# Mutating a nanobody against COP9 signalosome subunit 9

The target is COP9 signalosome complex subunit 9 from Saccharomyces.

Target sequence: MREETIRALEEPHKYHYKAEWLESKDLDERQLFEIFAFGNIKDVPEDTTLTSSMRSKLEKLTLITLSETYNELTYENIRKQCQIEDNSIIENHLIQLQDIFKVEIDSVNLSIIFLKRLDCRDVYCNERELVVIENPRVTKECLVNNLRKWKIKLKQDILDQSK

Starting nanobody: QVQLQESGGGLVQAGDSLRLSCTTSGSTSRIKAIGWFRQAPGEEREFGASITSEDLIDYADSVKGRFTISRDNAKNTVYLQMNSLKAEDTAVYYCAAGLNQYQIGLEFMEYWGQGTQVTVSS

Structure prediction before any mutation:
């Protein structure tokens, strides 16, 4: 794996990898950029070795995904989803992610409440075939665009059959 | 292909409890989330509760504290325990299945059941 790819995957405060995924020519690099763009720590194949900095990045990327889906999660939920052993690591990640979201800690329920989202993960819109991730997250805009493409194809197929 | 079947609906009095069941069958290996949604007469279908294969749980504010979602993997069944029912809970309740535990909203559910009527008289 190229040194520049490792540098990109470890780059502090970089949380968007879709451009690198689209430009990648090597299959191993494409798989990693796919995971860092659209996936989570649990999407890493068993035979893939990550540096500690890459693993820390994926833990944070997984937290961003969780914040986009759930308004409140317990520390236990986050430990399991991010594969983190210590709550102190979670809290350090939350500090580093202050430009991505705002949170509140509920000490009674031992949970994190996501209050405001300032940024989000990359969104898959069928730009390139996925190799690792089976069921990627999509947006309403991507769903509408896919339906529009299907409508055009259906109209063409009907015209072809009527000839 | 995945099939969802709801059961347990009915007519009850305000303050009563009901338990709904959602049983999945068919090609279920890709299912990562089960959600309960409800539609009152003249209203849009709305989120109620969801549970994922890894036990991430979410509730709408209107039912939090009164409803409890759970699952029994041996029976391929998700339950919605509804306590302290109110007239406002009257709706058709649908279970739905999604393929991604990080997308549990109504627009991302791939498979839907036929629905079960819950009527709460005052």
């Amino acid at each position: 794996m190229r040194e520049e790819t490792i540098r990109a995957l470890e780059e502090p405060h970089k949380y968007h990898y879709k451009a690198e995924w689209l430009e990648s020519k090597d299959l191993d690099e494409r798989q990693l950029f796919e995971i860092f763009a659209f996936g989570n720590i649990k999407d890493v194949p068993e035979d893939t070795t990550l540096t500690s900095s890459m693993r820390s990045k994926l833990e944070k990327l997984t937290l961003i995904t969780l914040s986009e889906t759930y308004n409140e999660l317990t520390y236990e939920n986050i430990r399991k989803q991010c594969q983190i052993e210590d709550n102190s690591i979670i809290e350090n990640h939350l500090i580093q992610l202050q430009d991505i979201f705002k949170v509140e800690i509920d000490s009674v329920n031992l949970s994190i409440i996501f209050l405001k989202r300032l940024d989000c993960r990359d969104v898959y819109c069928n730009e390139r075939e996925l190799v690792v991730i089976e069921n990627p997250r999509v947006t309403k805009e991507c769903l509408v665009n896919n339906l529009r493409k299907w409508k055009i194809k259906l109209k063409q197929d009907i015209l072809d059959q009527s000839k | 292909q995945v099939q969802l079947q709801e059961s347990g609906g009915g007519l009850v009095q305000a303050g009563d409890s009901l338990r709904l069941s959602c049983t999945t069958s068919g090609s279920t290996s890709r299912i990562k989330a089960i959600g309960w949604f409800r539609q009152a007469p003249g209203e849009e279908r709305e989120f109620g509760a969801s549970i994922t294969s890894e036990d991430l749980i979410d509730y709408a504010d209107s039912v939090k504290g009164r409803f409890t979602i759970s699952r029994d993997n041996a029976k391929n069944t998700v339950y919605l325990q509804m306590n302290s029912l109110k007239a406002e809970d009257t709706a058709v309740y649908y279970c739905a299945a999604g393929l991604n535990q990080y997308q549990i909203g109504l627009e991302f559910m791939e498979y839907w059941g036929q629905g079960t009527q819950v009527t709460v008289s005052s």

The structures and binding effects here are all computed, and experiments might show something different.

1. With Glu54Leu in place, predicted binding is far weaker than for the starting nanobody, which remains the parent. Glu54, in CDR2, forms a salt bridge with target Lys42 and a hydrogen bond to target Gln81. Leucine can make neither, which probably explains why the variant cannot be placed reliably on the target.

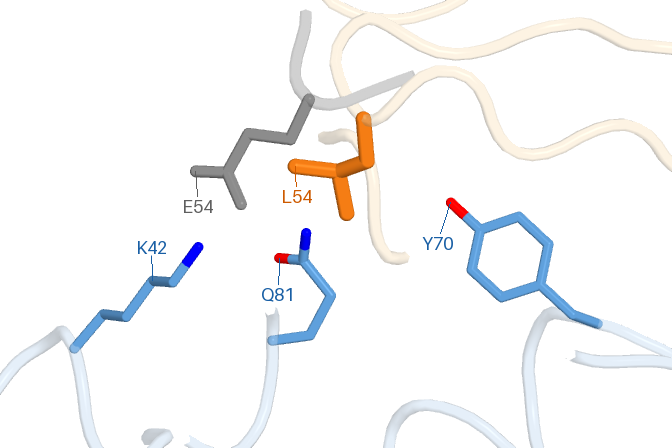
Glu54Leu, with the old side chain in gray, the new one in orange, and target Lys42, Tyr70 and Gln81 in blue. The close-ups each come from a single predicted structure, whose polar contacts are dashed; the description keeps to bonds found in a majority of the models.

2. Relative to the parent, Ile104Val leaves predicted affinity about level and is not kept. Ile104, in CDR3, rests against target Thr69 and Tyr70, whereas valine, a carbon shorter, only grazes them. Close packing here seems to contribute little.

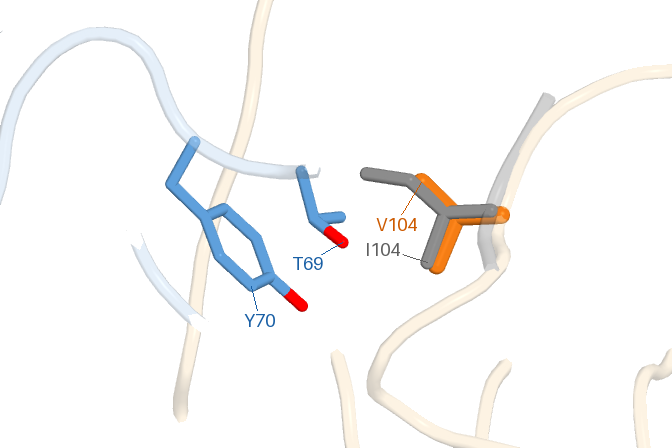
Ile104Val beside target Thr69 and Tyr70.

3. For Asp58Ala, modelled binding improves, and this variant becomes the parent. Both side chains at this CDR2 position lie against target Tyr70, and the only other change in contacts is that binder Gln103 stops packing against target Val138. The likely benefit is the removal of a carboxylate that is partly shielded from water by an aromatic ring, with no salt bridge to compensate.

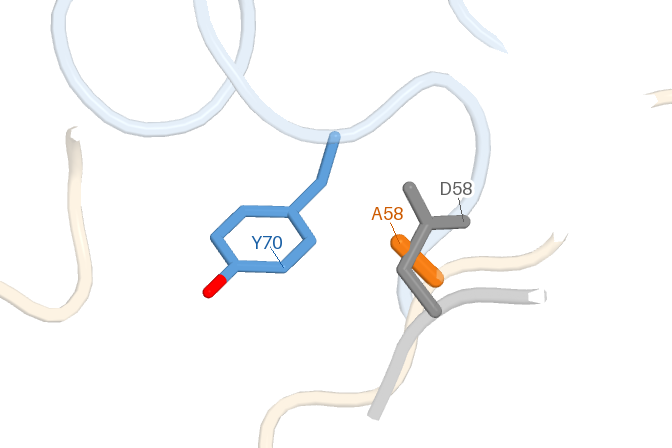
Asp58Ala beside target Tyr70.

4. With Tyr102His in CDR3, predicted binding is about the same, and the parent stays. The tyrosine contacts target Thr65, Leu66 and Arg137, hydrogen-bonds to Gln81, and uses its backbone to bond with Thr69 and Arg137. Histidine preserves the packing and the Thr69 bond, so the lost bonds to Gln81 and Arg137 appear dispensable.

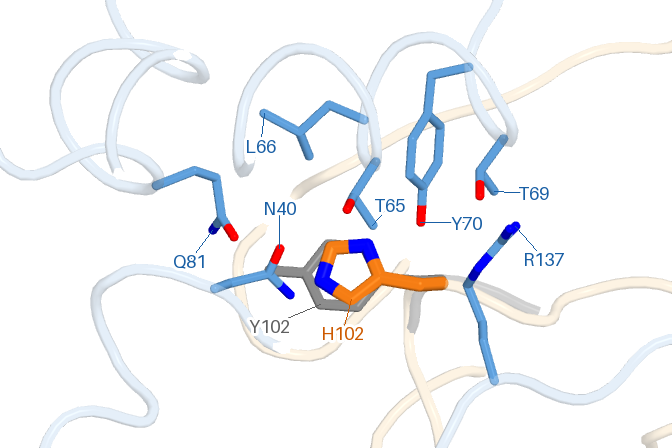
Tyr102His among target Asn40, Thr65, Leu66, Thr69, Tyr70, Gln81 and Arg137.

5. Against the same parent, Tyr102Glu holds computed affinity near baseline and is not adopted. Glutamate gives up the contact with target Leu66 and the bonds to Gln81 and Arg137, but gains a hydrogen bond to target Asn40. It still lies against Thr65 and Arg137 and keeps the backbone bond to Thr69, which may matter more than having a ring.

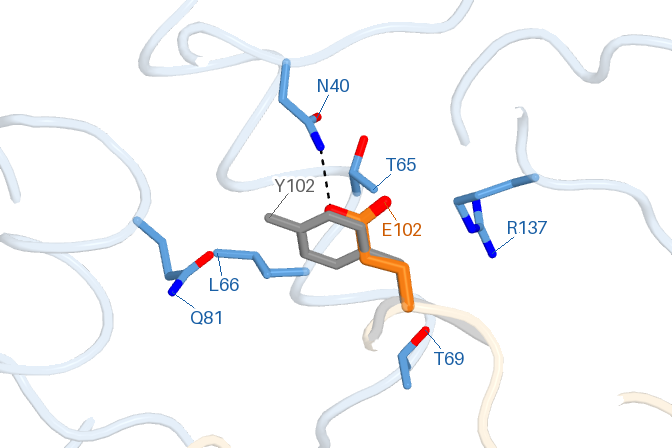
Tyr102Glu among target Asn40, Thr65, Leu66, Thr69, Gln81 and Arg137.

6. As for Ile57Arg/Tyr102Asn, predicted binding stays roughly where it was, and neither mutation is kept. In CDR2, Ile57 only brushes target Tyr70 and Glu72, and arginine brushes Tyr70 alone. Asn102 retains packing against target Thr65 and the backbone bonds to Thr69 and Arg137, but loses tyrosine's other contacts. Again the main chain seems to do much of the work.

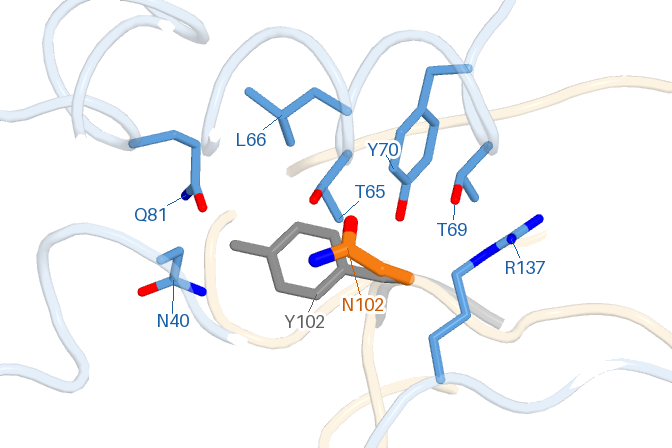
Tyr102Asn among target Asn40, Thr65, Leu66, Thr69, Tyr70, Gln81 and Arg137.

7. With Leu56Phe, binding is predicted to be far weaker than the parent's, so leucine stays. This CDR2 residue nestles against target Tyr70, Asn77 and Gln81. The variant yields no trustworthy bound arrangement to inspect, but a plausible reading is that the larger, rigid ring does not fit the space.

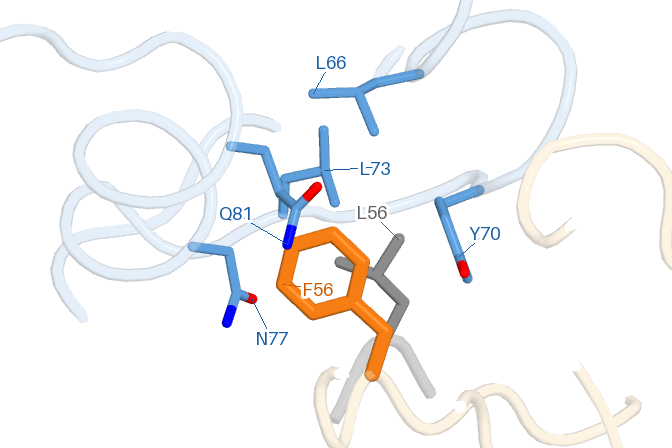
Leu56Phe with target Leu66, Tyr70, Leu73, Asn77 and Gln81.

8. Compared with the parent, Phe108Tyr leaves expected affinity essentially unchanged and is set aside. Phe108, in CDR3, leans on target Val138. Tyrosine trades that packing for hydrogen bonds to the backbone of target Val138 and Lys140, while binder Arg30 picks up a bond to target Asn135. The new bonds may only repay the lost packing and the cost of taking polar groups out of water.

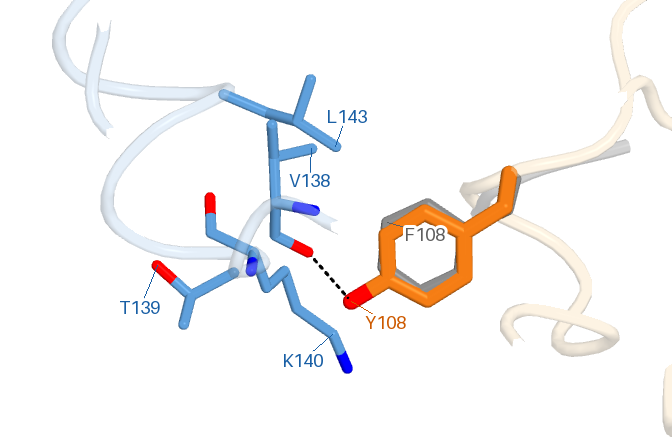
Phe108Tyr with target Val138, Thr139, Lys140 and Leu143.

9. In the case of Leu56Thr/Tyr102Thr, modelled binding gets much worse, and the parent stands. No dependable complex emerges. Since position 102 has tolerated quite different side chains, suspicion falls on Thr56, which is shorter and more polar than the leucine that fits against target Tyr70, Asn77 and Gln81. Neither threonine is tested alone, however.

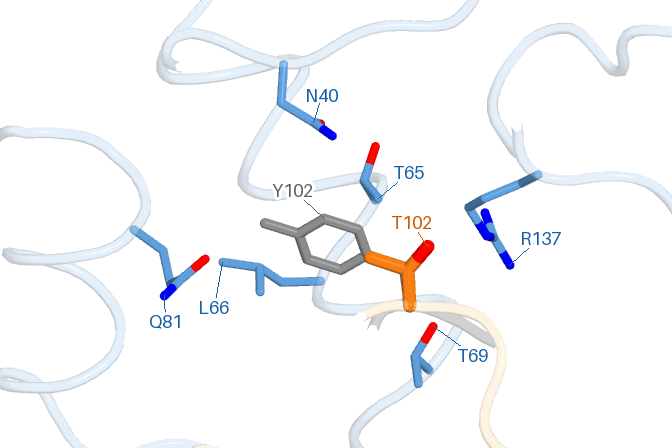
Tyr102Thr, overlaid on the parent's pose, with target Asn40, Thr65, Leu66, Thr69, Gln81 and Arg137.

10. With Glu54Ser/Gln103Glu in place, predicted binding is far weaker, and the pair is dropped. Ser54 still hydrogen-bonds to target Gln81 but has no salt bridge to Lys42. In CDR3, Glu103 stays against target Arg137 and forms a salt bridge with it, giving up glutamine's bond to the target's Val138 backbone. Binder Asn100 also gains packing against target Asn135, and binder Tyr102 loses its Gln81 bond. The effects cannot be separated, but both variants lacking Glu54 fare very poorly, which suggests that the Lys42 pairing matters.

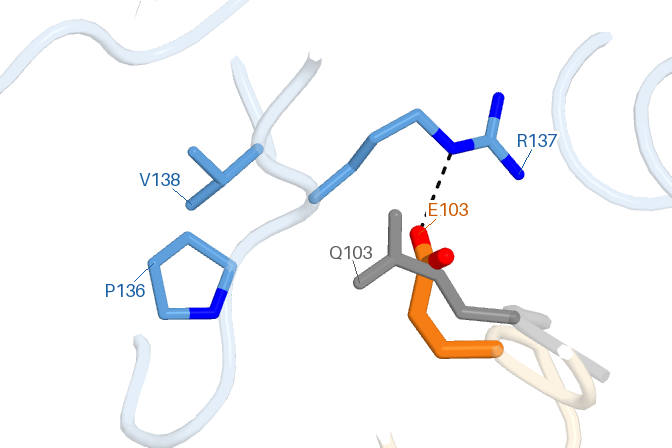
Gln103Glu with target Pro136, Arg137 and Val138.

11. Taking the parent as baseline, Leu56Val lowers computed affinity and is discarded. Valine still reaches target Tyr70, Asn77 and Gln81, but binder Gln101 loses its backbone hydrogen bond to Tyr70 and its bond to Gln81. The shorter, beta-branched side chain may change how CDR3 seats on the same patch.

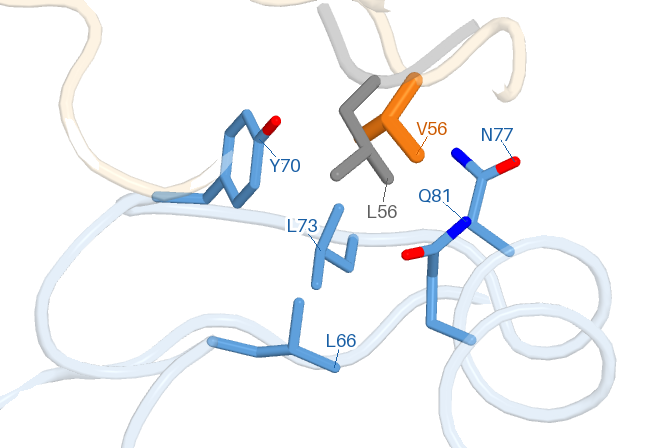
Leu56Val with target Leu66, Tyr70, Leu73, Asn77 and Gln81.

12. Turning to Leu99Val/Ile104Thr, predicted binding gets better, and both CDR3 mutations pass into the parent. Val99, like leucine, only skims target Asn135, although neighbouring binder Asn100 now packs against it. Thr104 loosens isoleucine's contact with target Thr69, touching it and Tyr70 only lightly. A subtle adjustment of the loop is possible, but the contacts do not clearly explain the gain or assign it to either mutation.

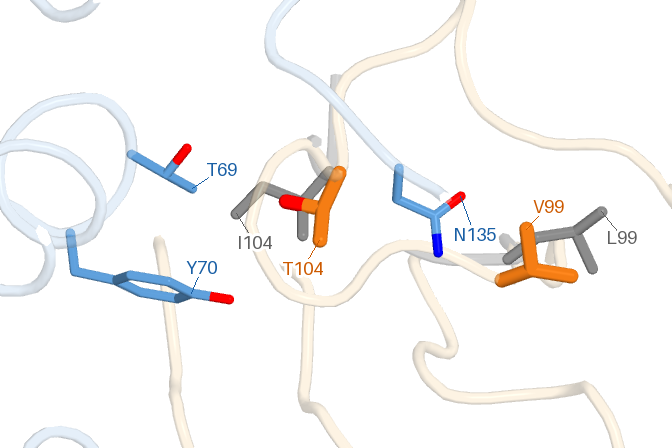
Leu99Val/Ile104Thr with target Thr69, Tyr70 and Asn135.

13. With the reversion Ala58Asp, modelled binding is weaker than for the new parent, so alanine is retained. Aspartate sits against target Tyr70 just as alanine does. Binder Asn100 swaps its packing against target Asn135 for a bond to that residue's backbone, and binder Tyr102 regains packing and a backbone bond with target Arg137. A decline despite these additions supports the idea that a carboxylate is unwelcome beside Tyr70.

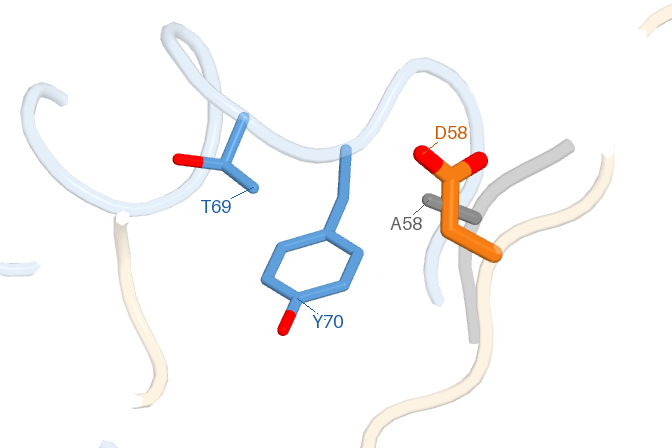
Ala58Asp beside target Thr69 and Tyr70.

14. Relative to the parent, Ala58Lys/Asn100Ser reduces predicted affinity and is not carried forward. Lys58 keeps the contact with target Tyr70, lies along Thr69 and hydrogen-bonds to its backbone. In CDR3, Ser100 loses asparagine's packing against target Asn135 and finds no lasting partner. The cost could come from putting a charge back at 58, from losing the Asn135 contact, or from both.

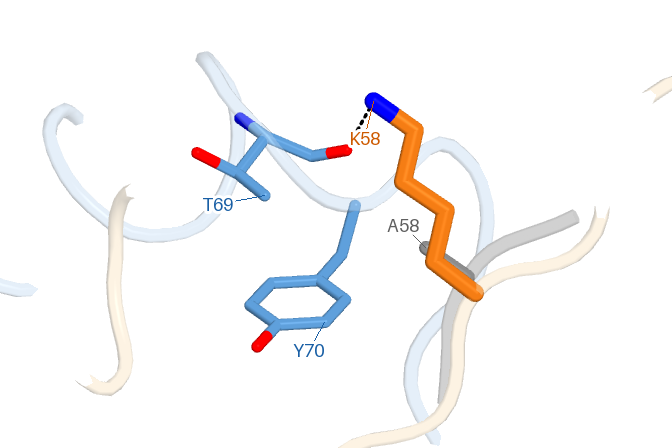
Ala58Lys beside target Thr69 and Tyr70.

15. For Val99Gly/Phe108Leu, computed binding improves, and both mutations are kept. Where valine hardly reaches target Asn135, Gly99 hydrogen-bonds to it through the backbone, perhaps because glycine frees the loop to turn. Leu108 keeps phenylalanine's contact with target Val138 but not with Leu143, and binder Gln103 no longer packs against target Arg137. The new bond is an appealing explanation, though neither mutation is tested alone.

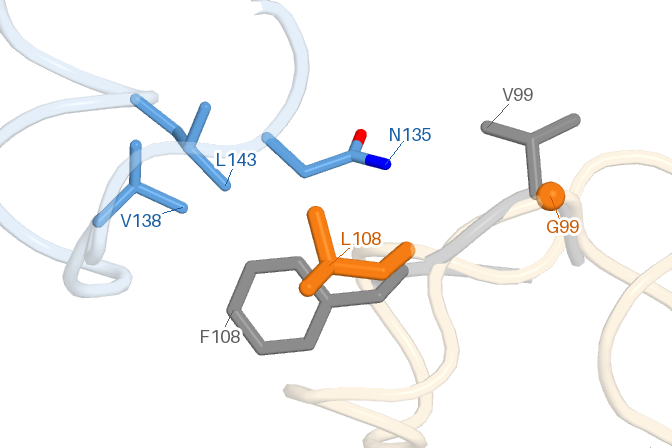
Val99Gly/Phe108Leu with target Asn135, Val138 and Leu143.

The best design overall is Asp58Ala/Leu99Gly/Ile104Thr/Phe108Leu. It is predicted to bind far better than the starting nanobody, and its interface is modelled with confidence.

Final sequence: QVQLQESGGGLVQAGDSLRLSCTTSGSTSRIKAIGWFRQAPGEEREFGASITSEDLIAYADSVKGRFTISRDNAKNTVYLQMNSLKAEDTAVYYCAAGGNQYQTGLELMEYWGQGTQVTVSS

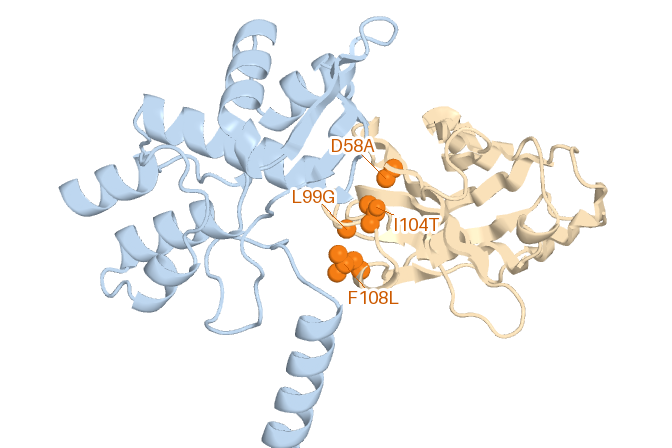
The final complex, with the target in pale blue, the nanobody in pale orange, and side chains that differ from the start as orange spheres.

In CDR2, the predictions favor glutamate at 54 to pair with target Lys42, leucine at 56 to fit against target Tyr70, Asn77 and Gln81, and a small, uncharged alanine at 58 beside Tyr70.

In CDR3, they favor a loop held largely by hydrogen bonds: Gln101 to target Tyr70 and Gln81, the backbone of 102 to target Thr69, and Gln103 to the backbone of target Val138. Gly99 and Asn100 meet target Asn135, Glu107 lies against target Lys140, and Leu108 covers Val138. Gly99, Thr104 and Leu108 are supported only as members of pairs. Position 102 accepts several polar side chains, and 104 does not seem to need bulk.

The changes to avoid, according to the predictions, are removing the charge at 54, putting a ring or a beta-branched residue at 56, and placing aspartate at 58.